# Redesigning a minibinder for a cupin barrel protein

The target is a Cupin 2 conserved barrel domain-containing protein from the Terrabacteria group.

Target sequence: MEVGRLDMRPGRNDDLVSGAMSTAHVTVEETAGGGELAWHTAPVRQLVVTLSGTLQFVTRDGEQFVLYPGDILLAEDTVGSGHQWQLVGDDPWRRMYVVLAPGTEVAFIPE

Starting binder sequence: VAARRLDISDLALDDGVPVRIRLGSARGPDGRRRVSIDLEVTRRGDRLTATLRIRRDGRTPTIINFEMAAPPR

Predicted complex (target, then binder):
């Protein structure tokens, strides 16, 4: 499980643009603020894009990461996670899940 | 708000007519600069194409492109 960014190219309007990614499905989900979340494991790779709210999580090594709106997480968990998740503040955490099609290459840059 | 999940394949899409959705608008980590995130979804035949636009004040906008099979008609 990694936080980072997609490898991007300059576009026509000075935008940074990803290549098209084949996906199995895309959902948007929202969780009420002030609670802890369990991460659902998945056998396939997915991107998690934070749309609003702020999420803090802790790895098994004790490192802490904070996800702000616009941050991208690459999730590849196939087994129940040992990570702890908590929402920061009272705002709901809204995010988009992008489930990648099998065999899709994604140029993801960990940060 | 009671809605907790949206699958973009469930959107009612006319062929070639994009649907645009504001997915989020919030302040970033400094509490001052805004982040807005918009989705545009278009159906063409049996394919959906989706463009996610992430705009951060003071930064170059980023565009993430996805494509997938559309649900059967």
């Amino acid at each position: 499980m990694e936080v980072g960014r997609l490898d991007m190219r300059p576009g026509r309007n000075d935008d940074l643009v990803s290549g098209a990614m084949s996906t199995a499905h895309v959902t948007v989900e929202e969780t009420a603020g002030g609670g802890e979340l369990a991460w659902h494991t998945a056998p396939v790779r997915q991107l998690v894009v934070t749309l609003s709210g702020t999420l803090q999580f802790v790895t098994r090594d004790g490192e802490q990461f904070v996800l702000y709106p616009g941050d991208i997480l690459l999730a590849e968990d196939t087994v129940g996670s040992g990570h702890q998740w908590q929402l920061v503040g009272d705002d709901p955490w809204r995010r988009m899940y992008v489930v990648l099609a099998p065999g899709t290459e994604v140029a993801f840059i960990p940060e | 708000v009671a809605a907790r999940r949206l699958d973009i394949s469930d959107l009612a899409l006319d062929d070639g007519v994009p649907v645009r959705i504001r997915l989020g608008s919030a302040r970033g980590p400094d509490g001052r600069r805004r982040v807005s995130i918009d989705l545009e979804v278009t159906r063409r035949g049996d394919r959906l194409t989706a463009t996610l636009r992430i705009r951060r004040d003071g930064r170059t906008p980023t565009i993430i492109n996805f494509e997938m099979a559309a649900p059967p008609r």

Every structure and every shift in binding described here comes from computation, not experiment.

## Arg4Ala + Pro61Ser + Ile63Ser

These three binder residues make backbone hydrogen bonds: first-strand Arg4 with target Glu30, loop residue Pro61 with target Leu16, and fifth-strand Ile63 with target Leu16 and Ser18. Ile63 also rests against target Asp15 and Val17. Suppose all three are replaced. Is binding predicted to drop?

No, it is predicted to stay level, and the starting design is kept. These backbone bonds all survive, which suggests that they do not need the original side chains.

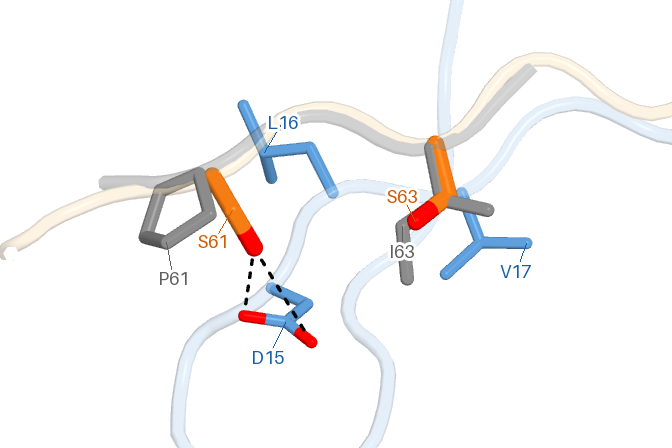
Ile63Ser and Pro61Ser, with old side chains in gray, new ones in orange, and target Asp15, Leu16 and Val17 in blue. Each close-up shows one of several predicted models, with close polar atoms joined by dashes; some don't hold up in repeat predictions, and the text doesn't count them.

## Arg5His + Pro61Lys + Asn65Leu

The binder's Arg5 forms a salt bridge with target Glu29, Pro61 pairs with target Leu16, and Asn65 hydrogen-bonds to target Ser18 and Met21. With these replacements, would the complex be more or less stable?

Far less stable, by prediction. The salt bridge and those hydrogen bonds vanish, and the first strand loses its backbone bonds to target Val28 and Glu30. Disrupted pairing along two stretches probably explains the drop, though no single replacement can be blamed.

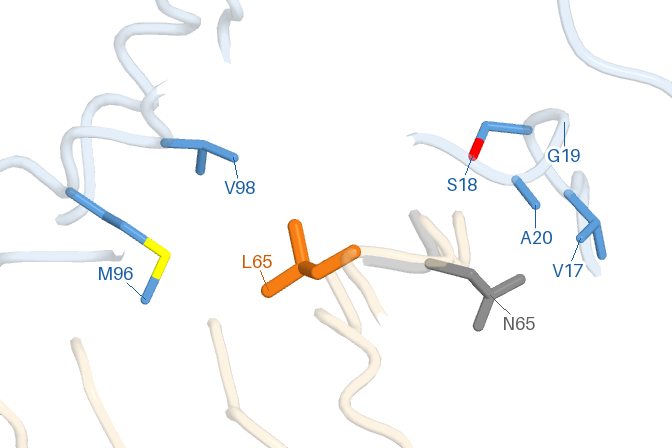
Asn65Leu with target Ser18, Ala20 and Val98.

## Arg5Lys + Gly24Phe + Ile64His

Arg5 pairs with the charge of target Glu29, second-strand Gly24 only grazes target Leu51 and Arg94, and Ile64 touches target Leu6 and Met8. Is this mutant harmful or helpful?

Neither, the prediction suggests. Phe24 reaches target Leu51, Ser52 and Pro69, but binder Ala26 loses the latter two, so the ring may just trade one contact for another. His64 keeps the old neighbors, and Lys5 touches target Glu29 without a salt bridge.

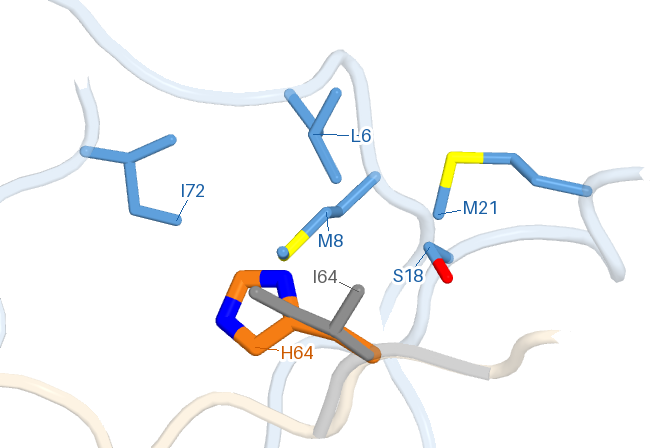
Ile64His with target Leu6, Met8, Met21 and Ile72.

## Arg4Gln + Leu23Asn + Leu52Met

Arg4 bonds to the backbone of target Glu30. Second-strand Leu23 lies against target Val28 and Leu51, and fourth-strand Leu52 against target Val49 and Met96. If these replacements go in, is binding expected to weaken?

Yes, it is predicted to fall. Gln4 and Met52 preserve the old contacts, whereas Asn23 hydrogen-bonds to target Arg94 but loses Val28. A polar amide on a hydrophobic patch is a plausible cause, although it is not tested alone.

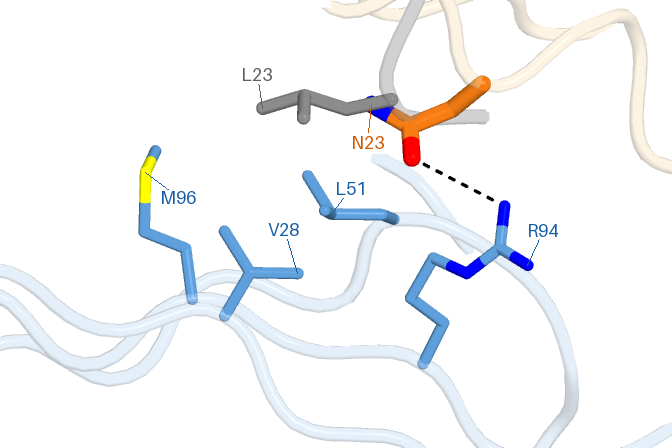
Leu23Asn with target Val28, Leu51 and Arg94.

## Gly31Arg + Pro61Ala + Ile63Ala

Gly31 sits in a binder loop with no lasting target contact. Pro61 and Ile63 run along the target's Asp15 to Ser18 stretch. Would this mutant make the complex more or less stable?

About equally stable, as modelled. Arg31 finds no steady partner, both alanines keep their backbone bonds, and Ala63 still touches target Val17. Again, this stretch seems to rely mainly on its backbone.

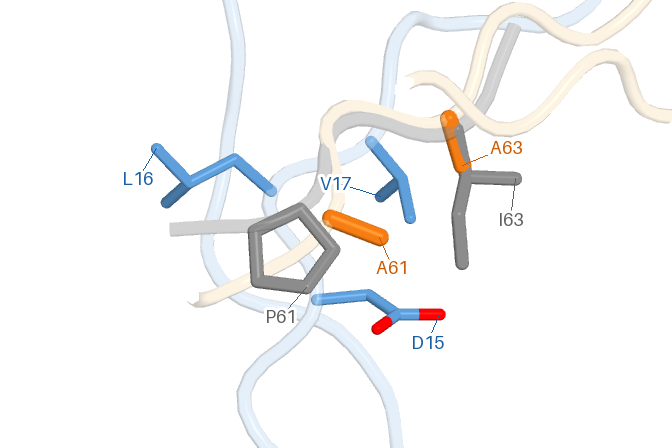
Ile63Ala and Pro61Ala beside target Asp15, Leu16 and Val17.

## Leu52Tyr + Ile54Val + Phe66Ala

On the binder's fourth strand, Leu52 meets target Val49 and Met96, and Ile54 meets target Gly70. Fifth-strand Phe66 nestles among target Met21, Thr23, Met96 and Val98. Do the replacements hurt or help?

They are predicted to hurt badly. No reliable bound arrangement emerges, so the new contacts are unknown. Removing the phenylalanine ring while putting a larger, more polar residue at 52 probably spoils the hydrophobic fit.

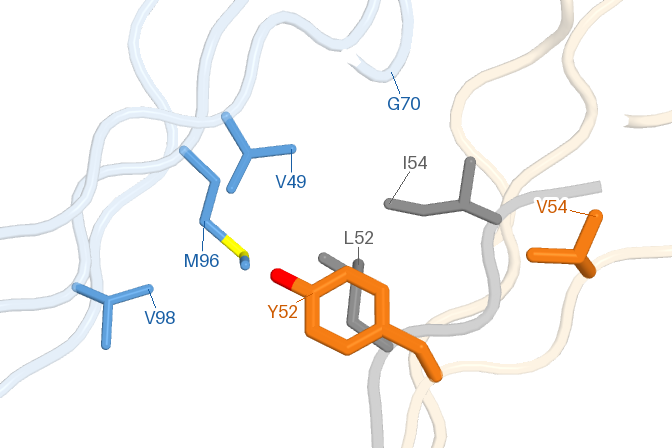
Leu52Tyr and Ile54Val, laid onto the earlier design's pose, with target Val49, Gly70 and Met96.

## Asp7Val + Arg56Gln + Glu67Tyr

Binder Asp7 touches target Thr27, Arg56 hydrogen-bonds to the backbone of target Gly70, and Glu67 pairs its backbone with target Met21 and Thr23. Assume all three change. Does predicted binding drop?

No, it holds steady. Val7 keeps its contact, and Tyr67 retains the backbone bonds while adding packing against target Ala20, Met21 and Ser22. Gln56 lets go of the target, so gains and losses may cancel, or each may matter little.

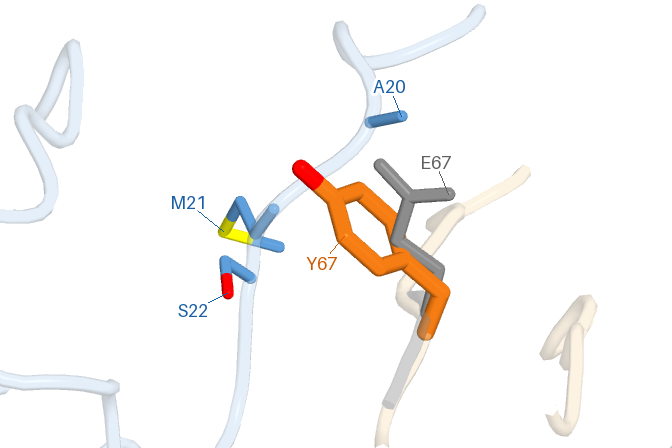
Glu67Tyr with target Ala20, Met21 and Ser22.

## Leu6Phe + Pro29Phe + Ile63Gln

The binder's Leu6 pairs with the backbone of target Val28, loop residue Pro29 rests on target Tyr68, and Ile63 covers target Asp15 and Val17. Would the complex gain or lose stability with this mutant?

Its computed stability is about the same. Phe6 adds packing against target Val28, and Gln63 hydrogen-bonds to target Asp15. However, Phe29 hardly reaches target Tyr68, and binder Ala26 leaves target Ser52 and Pro69, perhaps offsetting those additions.

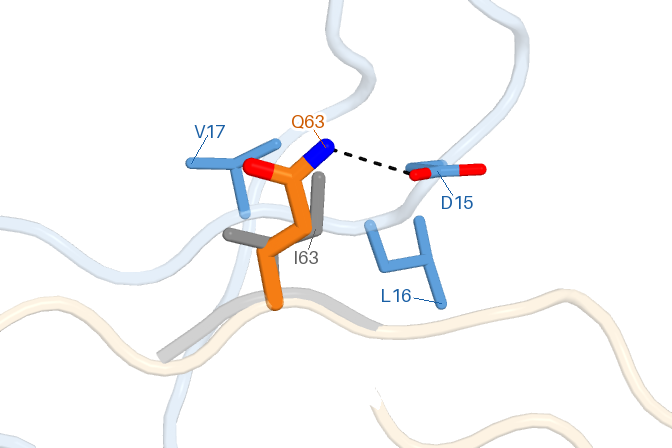
Ile63Gln beside target Asp15, Leu16 and Val17.

## Leu52Lys + Ile54Ser + Ile63Trp

Three hydrophobic binder residues change here: Leu52 on target Val49 and Met96, Ile54 on target Gly70, and Ile63 on target Asp15 and Val17. Is that harmful or helpful?

Harmful, according to the prediction. Trp63 adds a hydrogen bond to target Asp15, but Ser54 loses contact and Lys52 brings a charge to target Val49 and Met96. Poorer hydrophobic packing by the fourth strand is the likely cost.

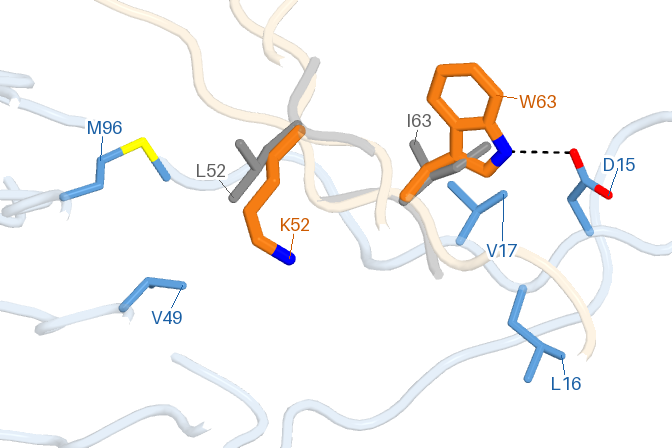
Ile63Trp and Leu52Lys with target Asp15, Val17, Val49 and Met96.

## Leu23Ala + Ile54Leu + Ile63Val

Leu23 contacts target Val28 and Leu51, and its backbone bonds to target Arg94. Ile54 lies against target Gly70, and Ile63 against target Asp15 and Val17. With all three replaced, is binding predicted to fall?

No, it is expected to stay level. Ala23 gives up target Val28 but keeps its other partners, and Leu54 and Val63 keep theirs. Since alanine and asparagine both lose Val28, staying nonpolar may matter more than size at position 23.

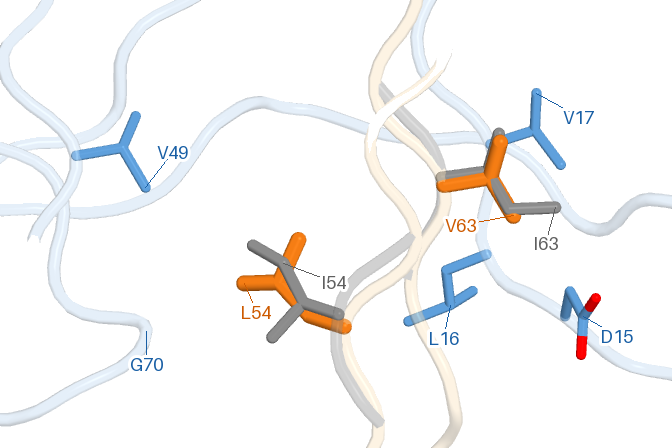
Ile63Val and Ile54Leu with target Asp15, Val17, Val49 and Gly70.

## Ala26Val + Leu52Arg + Glu67Met

Second-strand Ala26 fits against target Ser52 and Pro69, binder Leu52 against target Val49 and Met96, and Glu67 pairs with target Met21 and Thr23. Would these replacements leave the complex more or less stable?

Much less stable in the prediction, which cannot place the binder with confidence. There are no contacts to interpret, but arginine on a hydrophobic surface is the leading suspect, echoing the mutant with lysine at 52.

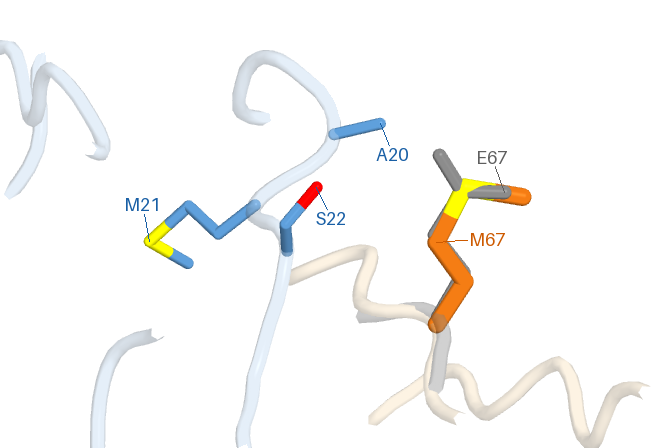
Glu67Met with target Ala20, Met21 and Ser22.

## Ile8Leu + Leu23Asp + Thr60Gly

In the binder's loops, Ile8 pairs with and touches target Val26, and Thr60 touches target Asp15. Leu23 covers target Val28 and Leu51. Does this mutant help or harm?

It appears to harm predicted binding. Leu8 behaves like isoleucine, and Gly60 merely brushes target Asp14. Asp23 gains a salt bridge with target Arg94 but loses both hydrophobic contacts, suggesting that a charge pair is a poor substitute for packing here.

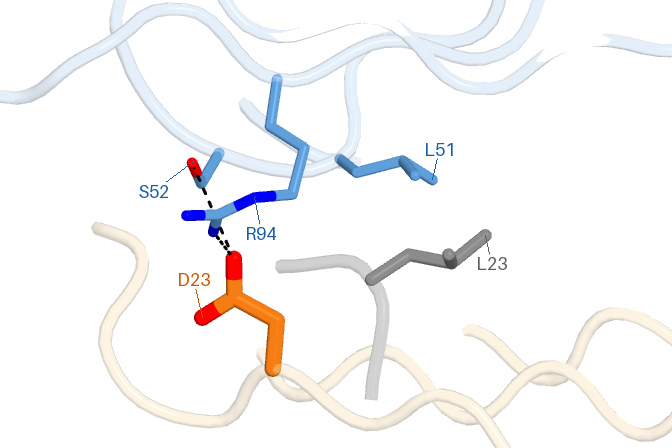
Leu23Asp with target Leu51, Ser52 and Arg94, with the old binder laid onto the new pose.

## Gly24Ala + Ile37His + Met68Gln

Gly24 scarcely reaches target Leu51, while third-strand Ile37 rests against it. Met68, on the fifth strand, touches target His25. Suppose these replacements are introduced. Is binding predicted to drop?

No, it is predicted to rise, and this mutant becomes the best design so far, with all three replacements carried forward. Ala24 puts a methyl group against target Leu51, and His37 both touches that residue and hydrogen-bonds to its backbone. Gln68 contacts target Thr23 and hydrogen-bonds to it. Adding polar bonds while keeping Leu51 covered probably helps, but the credit cannot be divided among the three.

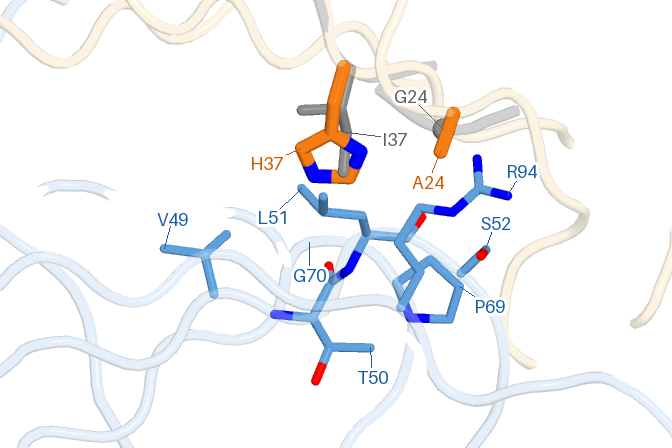
Ile37His and Gly24Ala with target Leu51, Ser52, Pro69 and Arg94.

## Arg4Glu + Arg56Ala + Ile63Leu

In the best design so far, Arg4 pairs with target Glu30 but sits near the like charge of target Arg94. Arg56 bonds to target Gly70, and Ile63 touches target Asp15 and Val17. Would the mutant complex be more or less stable?

About equally stable, by prediction, so these replacements are not kept. Leu63 preserves the old contacts, while Glu4 and Ala56 lose their hydrogen bonds. Relief of charge repulsion may compensate, or those bonds may contribute little.

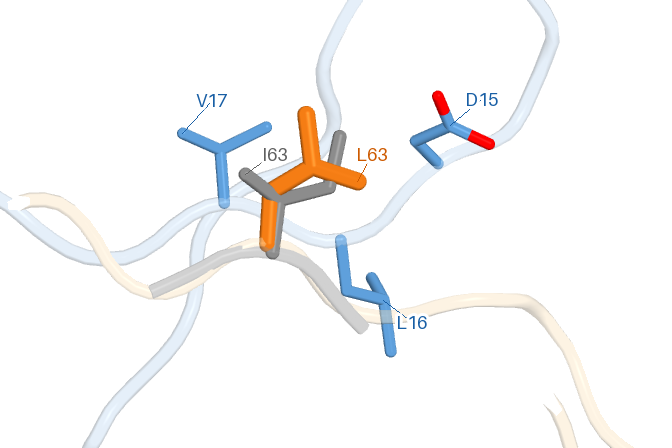
Ile63Leu beside target Asp15, Leu16 and Val17.

## Asp7Ser + Ile8Leu + Pro29Asp

The binder's Asp7, Ile8 and Pro29 touch target Thr27, Val26 and Tyr68, respectively. Is replacing them harmful or helpful?

Apparently neither, with predicted binding about unchanged. Ser7 makes only glancing contact, but Leu8 keeps its packing and backbone bond, and Asp29 still meets target Tyr68. The side chain at 7 seems to carry little of the load.

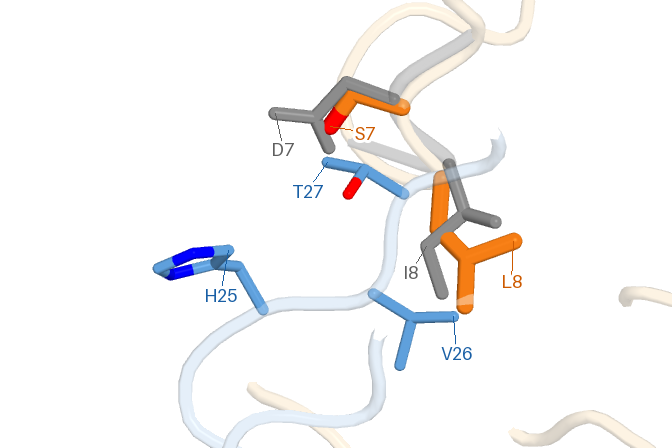
Asp7Ser and Ile8Leu with target His25, Val26 and Thr27.

## Asp7Glu + Ile8Tyr + Phe66Pro

Asp7 and Ile8 lie along target Thr27 and Val26, while Phe66 sits among target Met21, Thr23, Met96 and Val98. If all three are replaced, is binding expected to drop?

Yes, it is predicted to drop sharply. The binder adopts a different pose, with Tyr8 on target Val28 and Pro66 on target Leu73 and Asp77. Proline lacks both the aromatic ring and a backbone NH, so it may disrupt packing and strand geometry together, though Tyr8 could contribute.

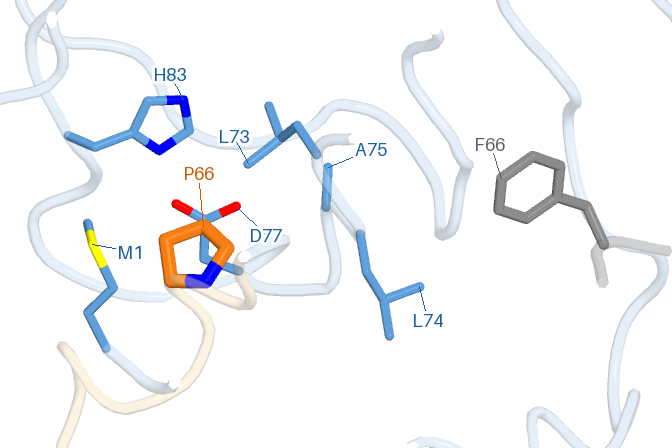
Phe66Pro with target Leu73 and Asp77, with the old binder laid onto the new pose.

## Ala24Ile + Ala26Asp + Thr60Ser

Binder Ala24 touches target Leu51, Ala26 touches target Ser52 and Pro69, and Thr60 touches target Asp15. Would these replacements stabilize or destabilize the complex?

They are predicted to destabilize it. Asp26 and Ser60 gain hydrogen bonds to the backbones of target Gly53 and Asp14, but Asp26 approaches negatively charged target Asp91, and Ile24 loses target Leu51. Repulsion and lost packing are plausible causes. Size alone is a weak explanation at 24, since the earlier phenylalanine mutant holds level.

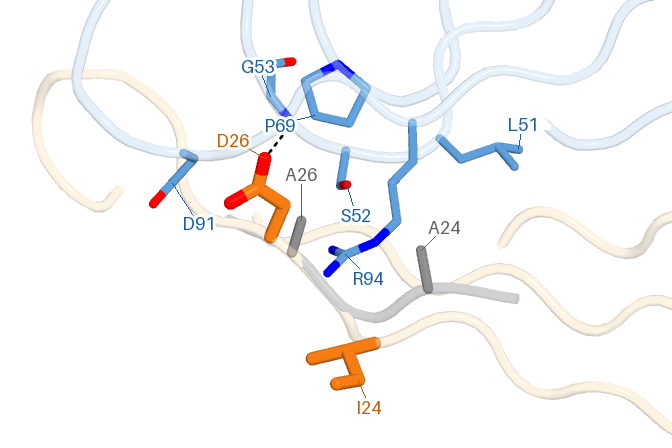
Ala26Asp and Ala24Ile with target Leu51, Ser52, Gly53 and Asp91.

## Leu6Ile + Pro61Phe + Gln68Ala

The binder's Leu6 now packs against target Val28 as well as pairing with it. Pro61 pairs with target Leu16, and Gln68 hydrogen-bonds to target Thr23. Is this mutant helpful or harmful?

Harmful, as computed. Ile6 and Phe61 keep their backbone bonds, but Ile6 loses its packing and Ala68 cannot make glutamine's hydrogen bond. Binder Arg53 also loses a salt bridge with target Asp15. Several small losses probably add up.

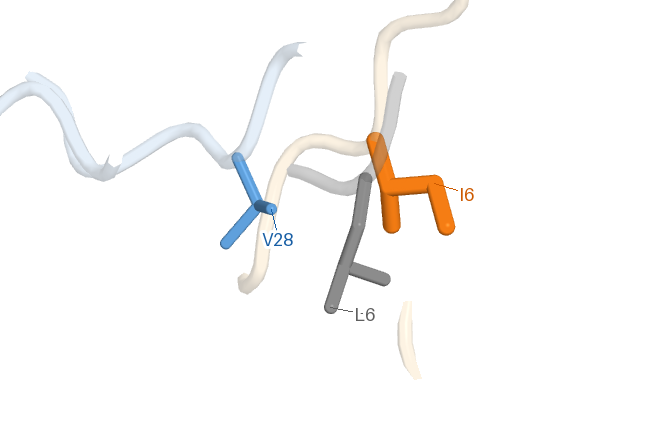
Leu6Ile next to target Val28.

## Ser9Asp + Ile63Ser + Ile64Met

Loop residue Ser9 has no steady partner, and Ile63 rests on target Asp15 and Val17. In the best design so far, Ile64 touches only the target's Leu6. Assume these replacements are made. Is binding predicted to fall?

No, it is predicted to strengthen, and all three are kept. Met64 reaches target Leu6, Met21, Val49 and Ile72, while Asp9 only skims target His25 and Ser63 keeps just the backbone bonds. The long, flexible methionine probably fills hydrophobic space that isoleucine cannot reach, although no mutant isolates it.

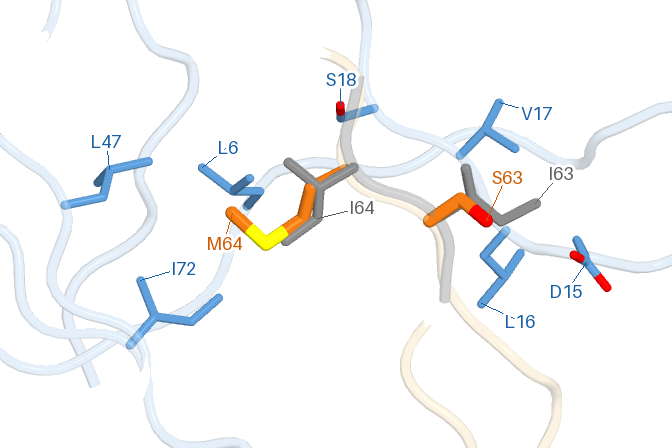
Ile64Met and Ile63Ser with target Leu6, Leu16, Val17 and Ile72.

## Ser9Asp + Gly24Ala + Ile37His + Ile63Ser + Ile64Met + Met68Gln

The best design overall combines these replacements and is predicted to bind far better than the starting design, with a confidently modelled interface.

Final binder sequence: VAARRLDIDDLALDDGVPVRIRLASARGPDGRRRVSHDLEVTRRGDRLTATLRIRRDGRTPTSMNFEQAAPPR

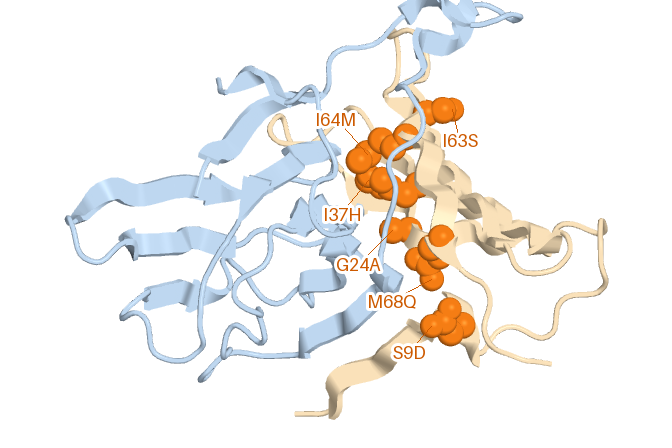
The final complex, with the target in pale blue, the binder in pale orange, and side chains that differ from the start as orange spheres.

## What this target wants from a binder

The predictions favor backbone pairing along two stretches: binder positions 6 and 8 with target Val28 and Val26, and binder positions 61 to 67 with target Leu16, Ser18, Met21 and Thr23. Side chains can vary where the backbone does the work, most clearly at binder position 63.

They also favor hydrophobic cover for target Val49, Leu51, Met96 and Val98. In the binder, that means leucine at 52, phenylalanine at 66, a nonpolar residue at 23, alanine at 24 and a long, flexible methionine at 64. Polar residues appear useful around this core, with Gln68 bonding to target Thr23 and His37 resting on target Leu51, though the histidine's hydrogen bond is absent from the final model.

Because the replacements come in groups, the warnings are inferences. The predictions disfavor charge at binder position 52, polar residues at 23, an acid at 26 near target Asp91, loss of the ring at 66, and changes that break the backbone pairing around Asn65. They favor new hydrogen bonds that come on top of good packing over those that come at its expense.